# A minibinder for a Lactococcus lactis MscS channel

This site asks a binder to cover exposed hydrocarbon while satisfying the polar groups mixed in with it. An isoleucine-rich strand offers backbone hydrogen bonds, a nearby helix adds more nonpolar surface, and lysines and acidic loop residues border both. Burying any of these polar groups without a partner costs energy.

The target is an MscS-family small conductance mechanosensitive ion channel from Lactococcus lactis, possibly just one domain of it. All structures and binding effects here are computational predictions, with no experimental measurements behind them.

Target sequence: MAFAGLDIEGVVKTVGIRSITVIGADGATTFIPNRNIAALKNYSYKERTVNLDVPVTSENLIERKNQIMEVNANYPQLKYLGIINIEDKLFLRTSLTAPLSKITPLKMEILDKYYEK

Starting binder sequence: SEDEEDLLVVRIMRRIRRFLRRRGLGRRRIFYNPDEGTFIIFDPETGRQLVIRFDPNDADELDLEAN

Predicted complex (target, then binder):
């Protein structure tokens, strides 16, 4: 059974060759096999996903989408997700997946390219 | 074409938005998932969502701007 969706929080008590032991806030002990630790660490520390929402109107949507898709093609970290409506506003949503330390620099760089003339 | 689908999606979103606003549900968000062909109406206060599958026949029948 894979533990990849398991949310475990607590103080590490024991680090073994085959497993680690975590003591939760309720005092419960959880054993995590070592093969699952790499997946847990990657989920917790390696990459994050954030959304970049570019406001559009029905009149400029197609032109803005073309501009965004041209920029996105230069960044493998970006994935166009689609159109979202929030109240009376339309947005084109793109996800950015990158290590936490690189999220803000990449977001600023990509947004600058989205709004270049 | 993809452009024609995007414009149809926007028209459907406007209809859904108008329906939601009339019922006091103006804070719900509408997302179109092009990979699955579905609209997702998400309530950020409760976290509940409604999924509506895109049906070209229903989209054609929803030309409410003519009224």
């Amino acid at each position: 059974m894979a533990f990849a969706g398991l949310d475990i929080e607590g103080v590490v008590k024991t680090v073994g060759i085959r497993s680690i032991t975590v003591i939760g806030a309720d005092g419960a002990t959880t054993f995590i096999p070592n093969r699952n630790i790499a997946a847990l660490k990657n989920y917790s520390y390696k990459e994050r996903t954030v959304n970049l929402d570019v406001p559009v109107t029905s009149e400029n949507l197609i032109e803005r989408k073309n501009q965004i898709m041209e920029v996105n093609a230069n960044y493998p970290q970006l994935k166009y997700l689609g159109i979202i409506n929030i109240e009376d506003k339309l947005f084109l949503r793109t996800s950015l997946t990158a290590p936490l330390s690189k999220i803000t620099p990449l977001k600023m760089e990509i947004l600058d390219k989205y709004y270049e003339k | 074409s993809e452009d024609e689908e995007d414009l149809l999606v926007v028209r459907i979103m406007r209809r859904i938005r108008r329906f939601l606003r009339r019922r006091g549900l103006g804070r719900r968000r509408i997302f179109y998932n092009p990979d699955e062909g579905t609209f997702i109406i998400f309530d950020p206060e409760t976290g509940r969502q409604l999924v509506i599958r895109f049906d070209p026949n229903d989209a054609d029948e929803l030309d409410l701007e003519a009224n």

The binder's first strand pairs with the target's, I30 facing target N85 and Y32 facing target I83. Its first helix reaches from target I62 and K65 to the acidic loop at target E87 and D88. Each variant edits the incumbent, meaning the best design so far, and is compared with it.

## M13F/R14H

M13F/R14H is predicted to be very harmful. In the starting binder's first helix, M13 rests against target I83 and R14 hydrogen-bonds to target S58. The variant yields no reliable bound arrangement, so its contacts cannot be read, and neither edit can be singled out.

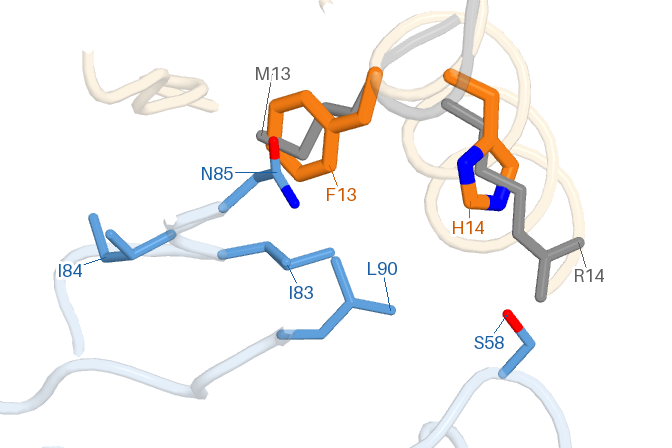
M13F/R14H near target S58, I83, I84, N85 and L90, with old side chains gray, new ones orange and target residues blue. Throughout, dashed lines are the polar contacts of just the one model drawn; the discussion ignores those that don't recur across predictions.

## R28W/D35E

With R28W/D35E, predicted binding is much stronger. Neither loop position previously held a steady target contact, and W28 still has none. E35, one methylene longer than aspartate, forms a salt bridge with target K79. The binder also shifts, bringing D6 against target L61 and P34 against target G82. The added reach plausibly helps, although the edits are not tested separately. This variant becomes the incumbent.

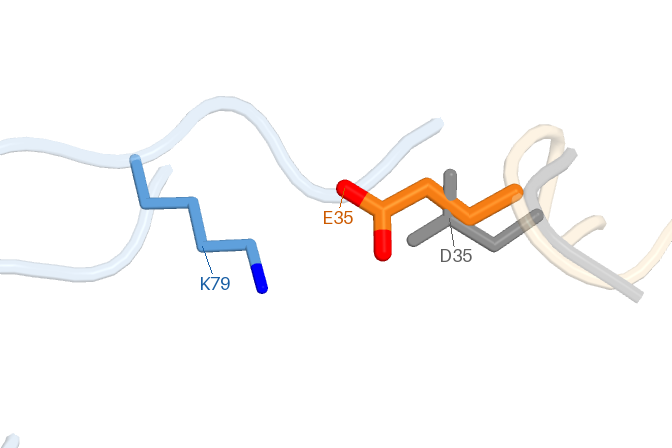
D35E and target K79.

## D3A/M13F

The calculation disfavors D3A/M13F. In the first helix, alanine keeps the contact that D3 made with target I62. F13 spreads from target I83 onto N85 and L90, and the binder moves. A rigid ring may fit here less easily than flexible methionine, despite touching more of the target.

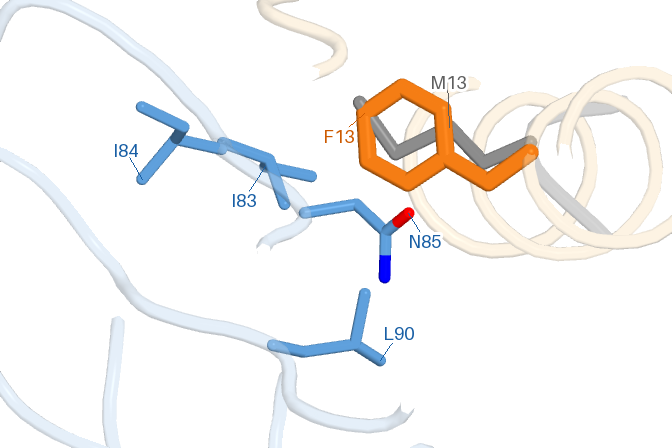
M13F beside target I83, I84, N85 and L90.

## M13F/R29P/E45R

Predicted affinity is far lower for M13F/R29P/E45R. F13 again spans target I83, N85 and L90, and the pose changes. P29 retains arginine's contact with target I86, while loop position 45 makes no steady contact either way. Proline lacks a backbone NH and could distort the pairing strand. A new hydrogen bond from binder R17 to the target N85 backbone does not rescue the variant.

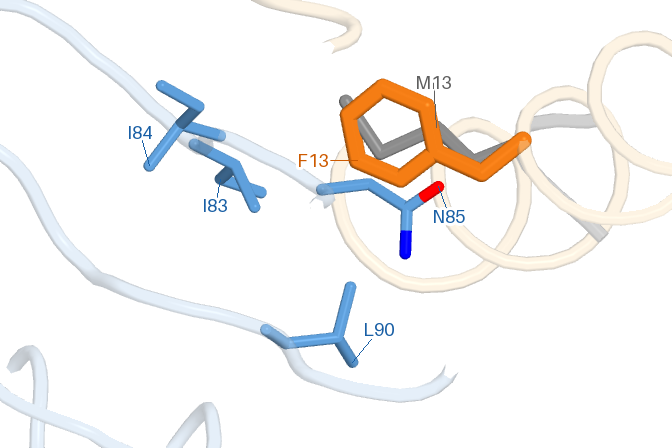
M13F with target I83, I84, N85 and L90 around it.

## L7M/M13F/R27K

L7M/M13F/R27K is strongly disfavored by the calculation. M7 lies on target I62 as leucine did, F13 makes its broader contact, and loop residue K27 gains a salt bridge to target E87. However, binder F31 loses touch with target I84. Disturbed strand packing may outweigh an exposed ion pair.

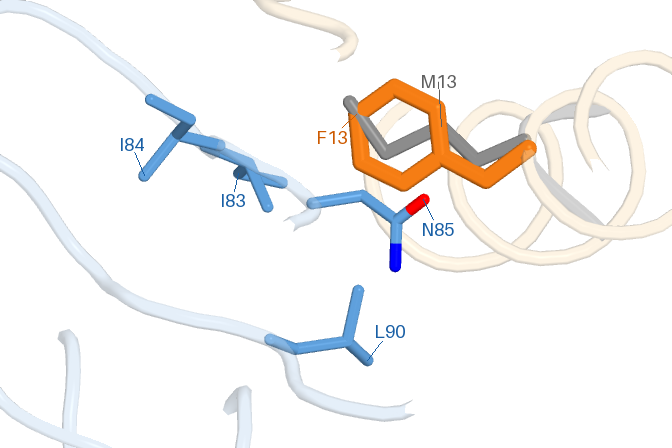
M13F against target I83, I84, N85 and L90.

## D3A/I40T

D3A/I40T is predicted to be helpful. A3 still meets target I62, and position 40, in the second strand, has no steady target contact before or after. Removing a carboxylate beside a nonpolar residue is chemically reasonable, and alanine suits a helix, but T40 could contribute indirectly. Both edits enter the incumbent. The result also points to M13F as the likelier liability in D3A/M13F.

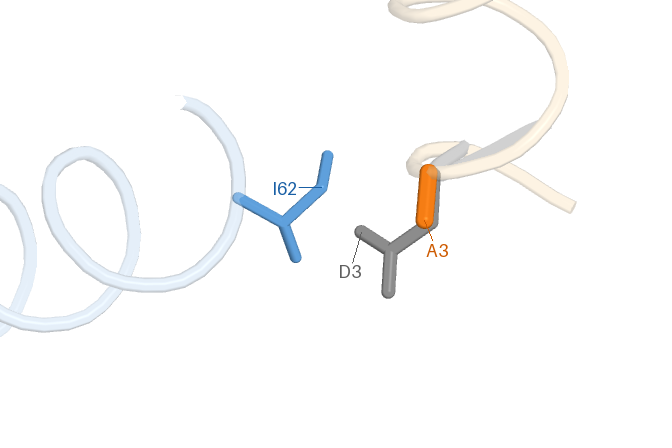
D3A next to target I62.

## I30W/Y32L

For I30W/Y32L, predicted binding is much weaker. Both strand positions keep their backbone hydrogen bonds. W30 extends beyond target N85 to I83 and L90, and L32 adds packing on target I83. The binder repositions: V10 gains target I62 and M13 gains target S58 and L90, but A3 leaves target I62 and D6 leaves target L61 and I83. The bulky indole may be displacing the helix.

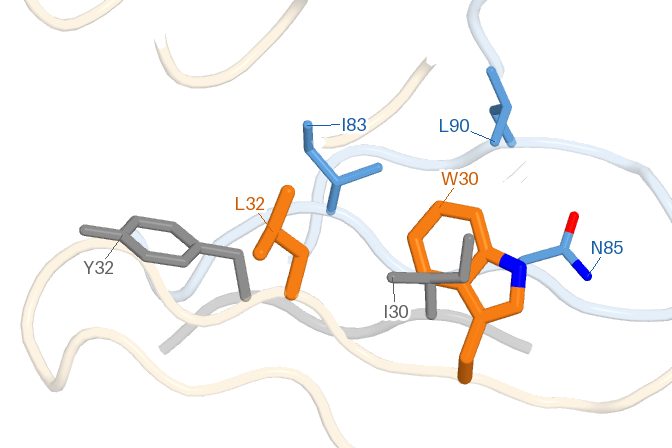
I30W/Y32L at target I83, N85 and L90, with the old binder laid onto the new pose.

## M13F/R29P

The pair M13F/R29P is predicted to be very harmful. F13 covers target I83, N85 and L90, and P29 stays on target I86. Binder R17 gains a hydrogen bond to the target N85 backbone, while binder I30 loses its packing on that residue. The pair thus fares badly without E45R too, perhaps because it unsettles the strand.

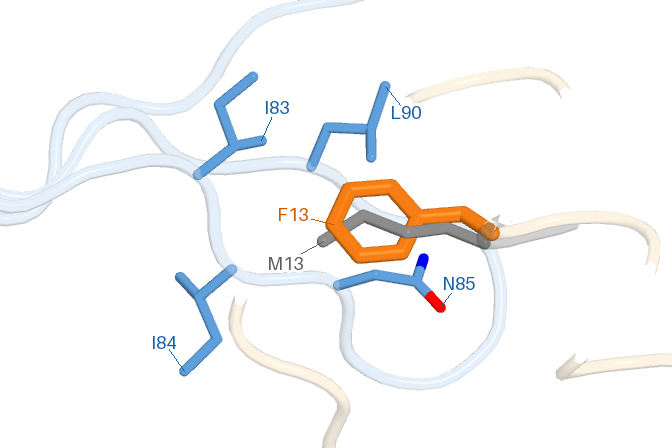
M13F shown with target I83, I84, N85 and L90.

## M13F/R14A/N33D

Predicted affinity is lower with M13F/R14A/N33D. F13 repeats its wider packing, A14 gives up the hydrogen bond to target S58, and strand position 33 only grazes target L81 as either residue. The lost bond may matter, but phenylalanine at 13 is the feature shared with several earlier setbacks.

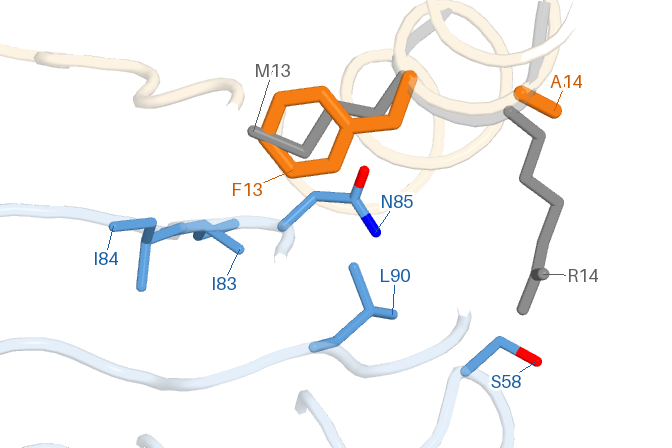
M13F/R14A near target S58, I83, I84, N85 and L90.

## L7F/R17K/E35K

L7F/R17K/E35K makes predicted binding far weaker. F7 remains on target I62. In the first helix, R17 lay against target E87 and hydrogen-bonded to its backbone and to target N85. Lysine keeps the backbone bond and forms a salt bridge with target D88, but loses N85, as does the packing of binder I30. K35 replaces the salt bridge to target K79 with neighboring positive charges. Both that repulsion and the loosened hold on N85 are plausible costs.

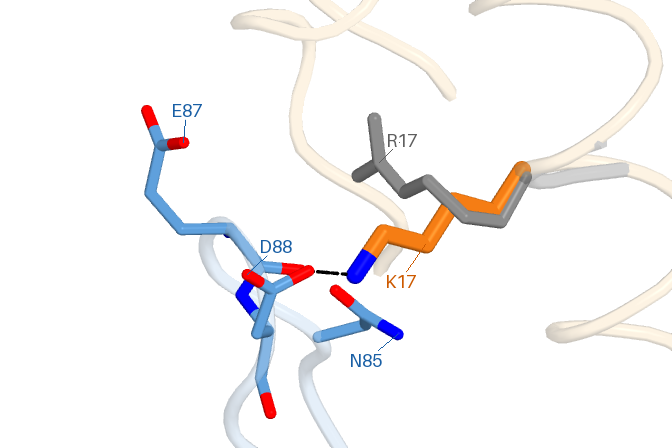
R17K among target N85, E87 and D88, with the old binder superimposed on the new pose.

## L7W/R17Y

L7W/R17Y is predicted to be harmful. W7 keeps the contact with target I62, while Y17 leans on target E87 and D88 without arginine's hydrogen bonds. Binder D6 trades target L61 for I62, and binder R29 approaches the like-charged target R93. A neutral ring probably complements the acidic loop less well than a guanidinium group.

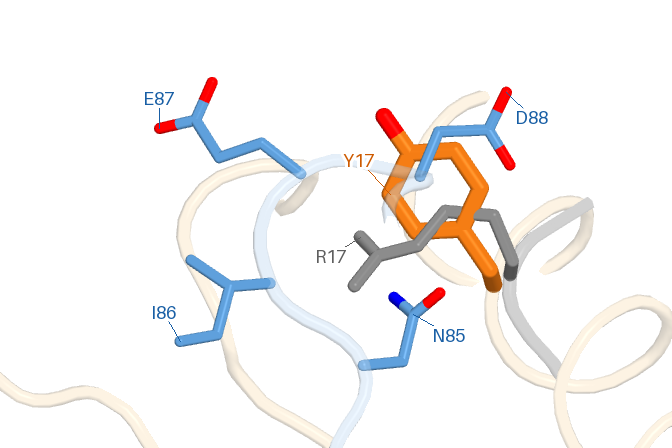
R17Y beside target N85, I86, E87 and D88.

## G26R/I30W

The calculation heavily disfavors G26R/I30W. Loop residue G26 skimmed target E87, and arginine only brushes E87 and D88. W30 again covers target I83, N85 and L90, keeping the backbone pairing and adding a hydrogen bond to N85. Binder D6 and V10 pick up contacts on the target helix, yet A3 again loses target I62 and D6 loses target L61 and I83. Since the same losses follow with a different companion edit, tryptophan is their likely source.

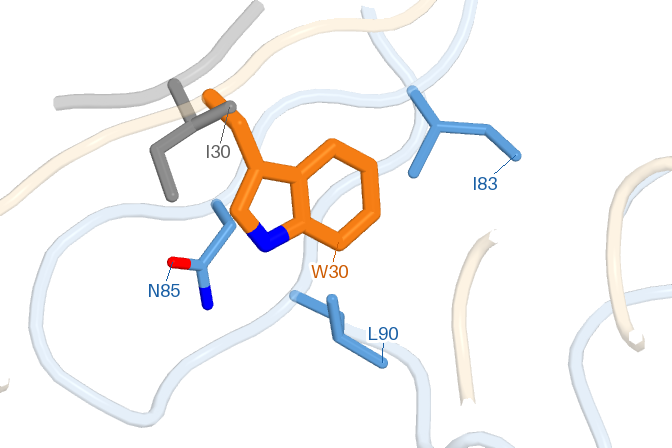
I30W against target I83, N85 and L90.

## R17Y/R29Y

With R17Y/R29Y, predicted affinity is much lower. Y17 again exchanges hydrogen bonds for packing on target E87 and D88. Y29 touches target I84 as well as I86, and binder M13 also reaches target I84. The extra nonpolar contact apparently cannot make up for removing two positive charges near the acidic loop.

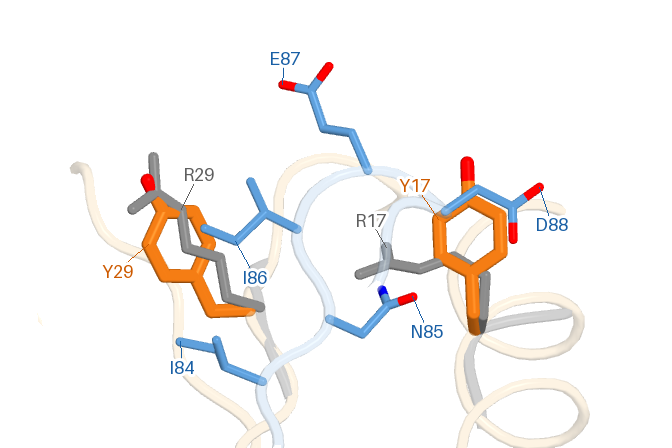
R17Y/R29Y along target I84, N85, I86, E87 and D88.

## R17T/G26H

Predicted binding is weaker for R17T/G26H. Threonine makes only glancing contact with target N85 and D88, and appears too short to replace arginine's hydrogen bonds. H26, like glycine, scarcely meets target E87, so it offers little in return.

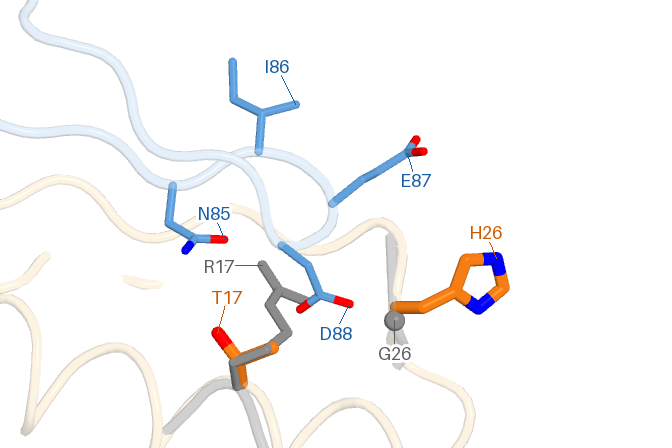
R17T/G26H near target N85, I86, E87 and D88.

## E45R/R53P/E61D

The calculation favors E45R/R53P/E61D. These binder positions lie in a loop, the third strand and the second helix, respectively, and none contacts the target steadily before or after. The contacts do not explain the gain; an effect on the binder's fold or charge distribution is possible. All three edits pass into the incumbent.

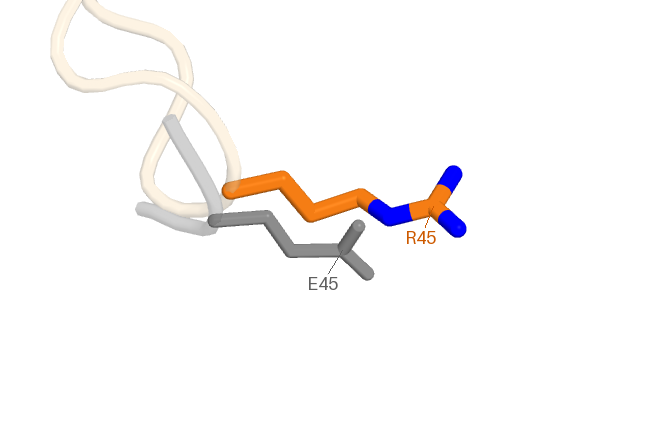
E45R, with no target residue close enough to be drawn.

## R17N/R29L

R17N/R29L is predicted to be strongly harmful. N17 hydrogen-bonds to target D88 and the E87 backbone, but lacks arginine's bond to target N85. L29 preserves the packing on target I86, while binder P34 comes away from target G82. Neutral polar groups may be a poor substitute for arginine's reach and charge here.

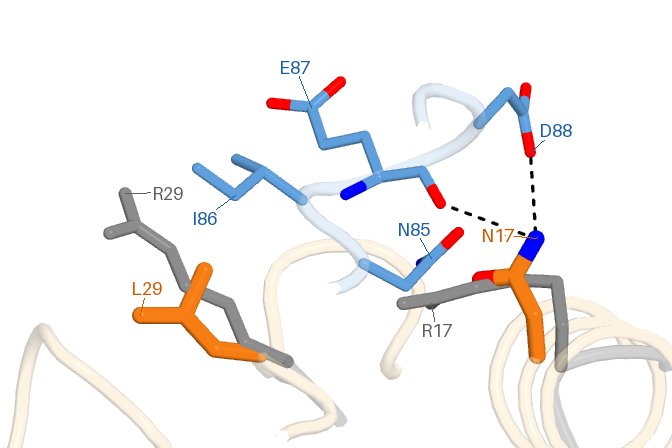
R17N/R29L beside target N85, I86, E87 and D88.

## The resulting design

The best design overall is the E45R/R53P/E61D variant, which also carries R28W/D35E and D3A/I40T. The calculation favors it over the start by a wide margin and models its interface with confidence.

Final binder sequence: SEAEEDLLVVRIMRRIRRFLRRRGLGRWRIFYNPEEGTFTIFDPRTGRQLVIPFDPNDADDLDLEAN

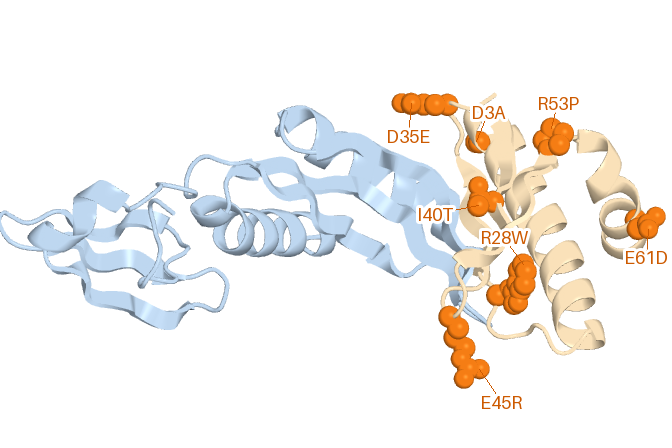
The whole final complex, with the target pale blue, the binder pale orange and side chains that differ from the start shown as orange spheres.

## What this target wants

The predictions favor a paired strand with a closely fitted helix alongside. Binder I30 and Y32 hydrogen-bond to the backbone of target N85 and I83. R29 lies on target I86, F31 covers target L81, G82 and I84, and P34 meets target G82. On the helix, small or aliphatic side chains suit the nonpolar surface: A3 and L7 on target I62, V10 on target L90 and flexible M13 on target I83.

Around that core, the predictions favor complementary charges. Binder E2 and D6 pair with target K65, and position 35 suits an acid long enough to reach target K79. Position 17 suits arginine, which links target N85 to the E87 backbone; every replacement tried loses the N85 bond and belongs to a disfavored variant.

The changes to avoid are phenylalanine at 13, tryptophan at 30, a positive charge at 35, and the tested replacements of L7, R17 and R29. Each was made alongside other edits, so its individual cost is inferred. On this target, a larger side chain that touches more residues repeatedly comes with weaker predicted binding.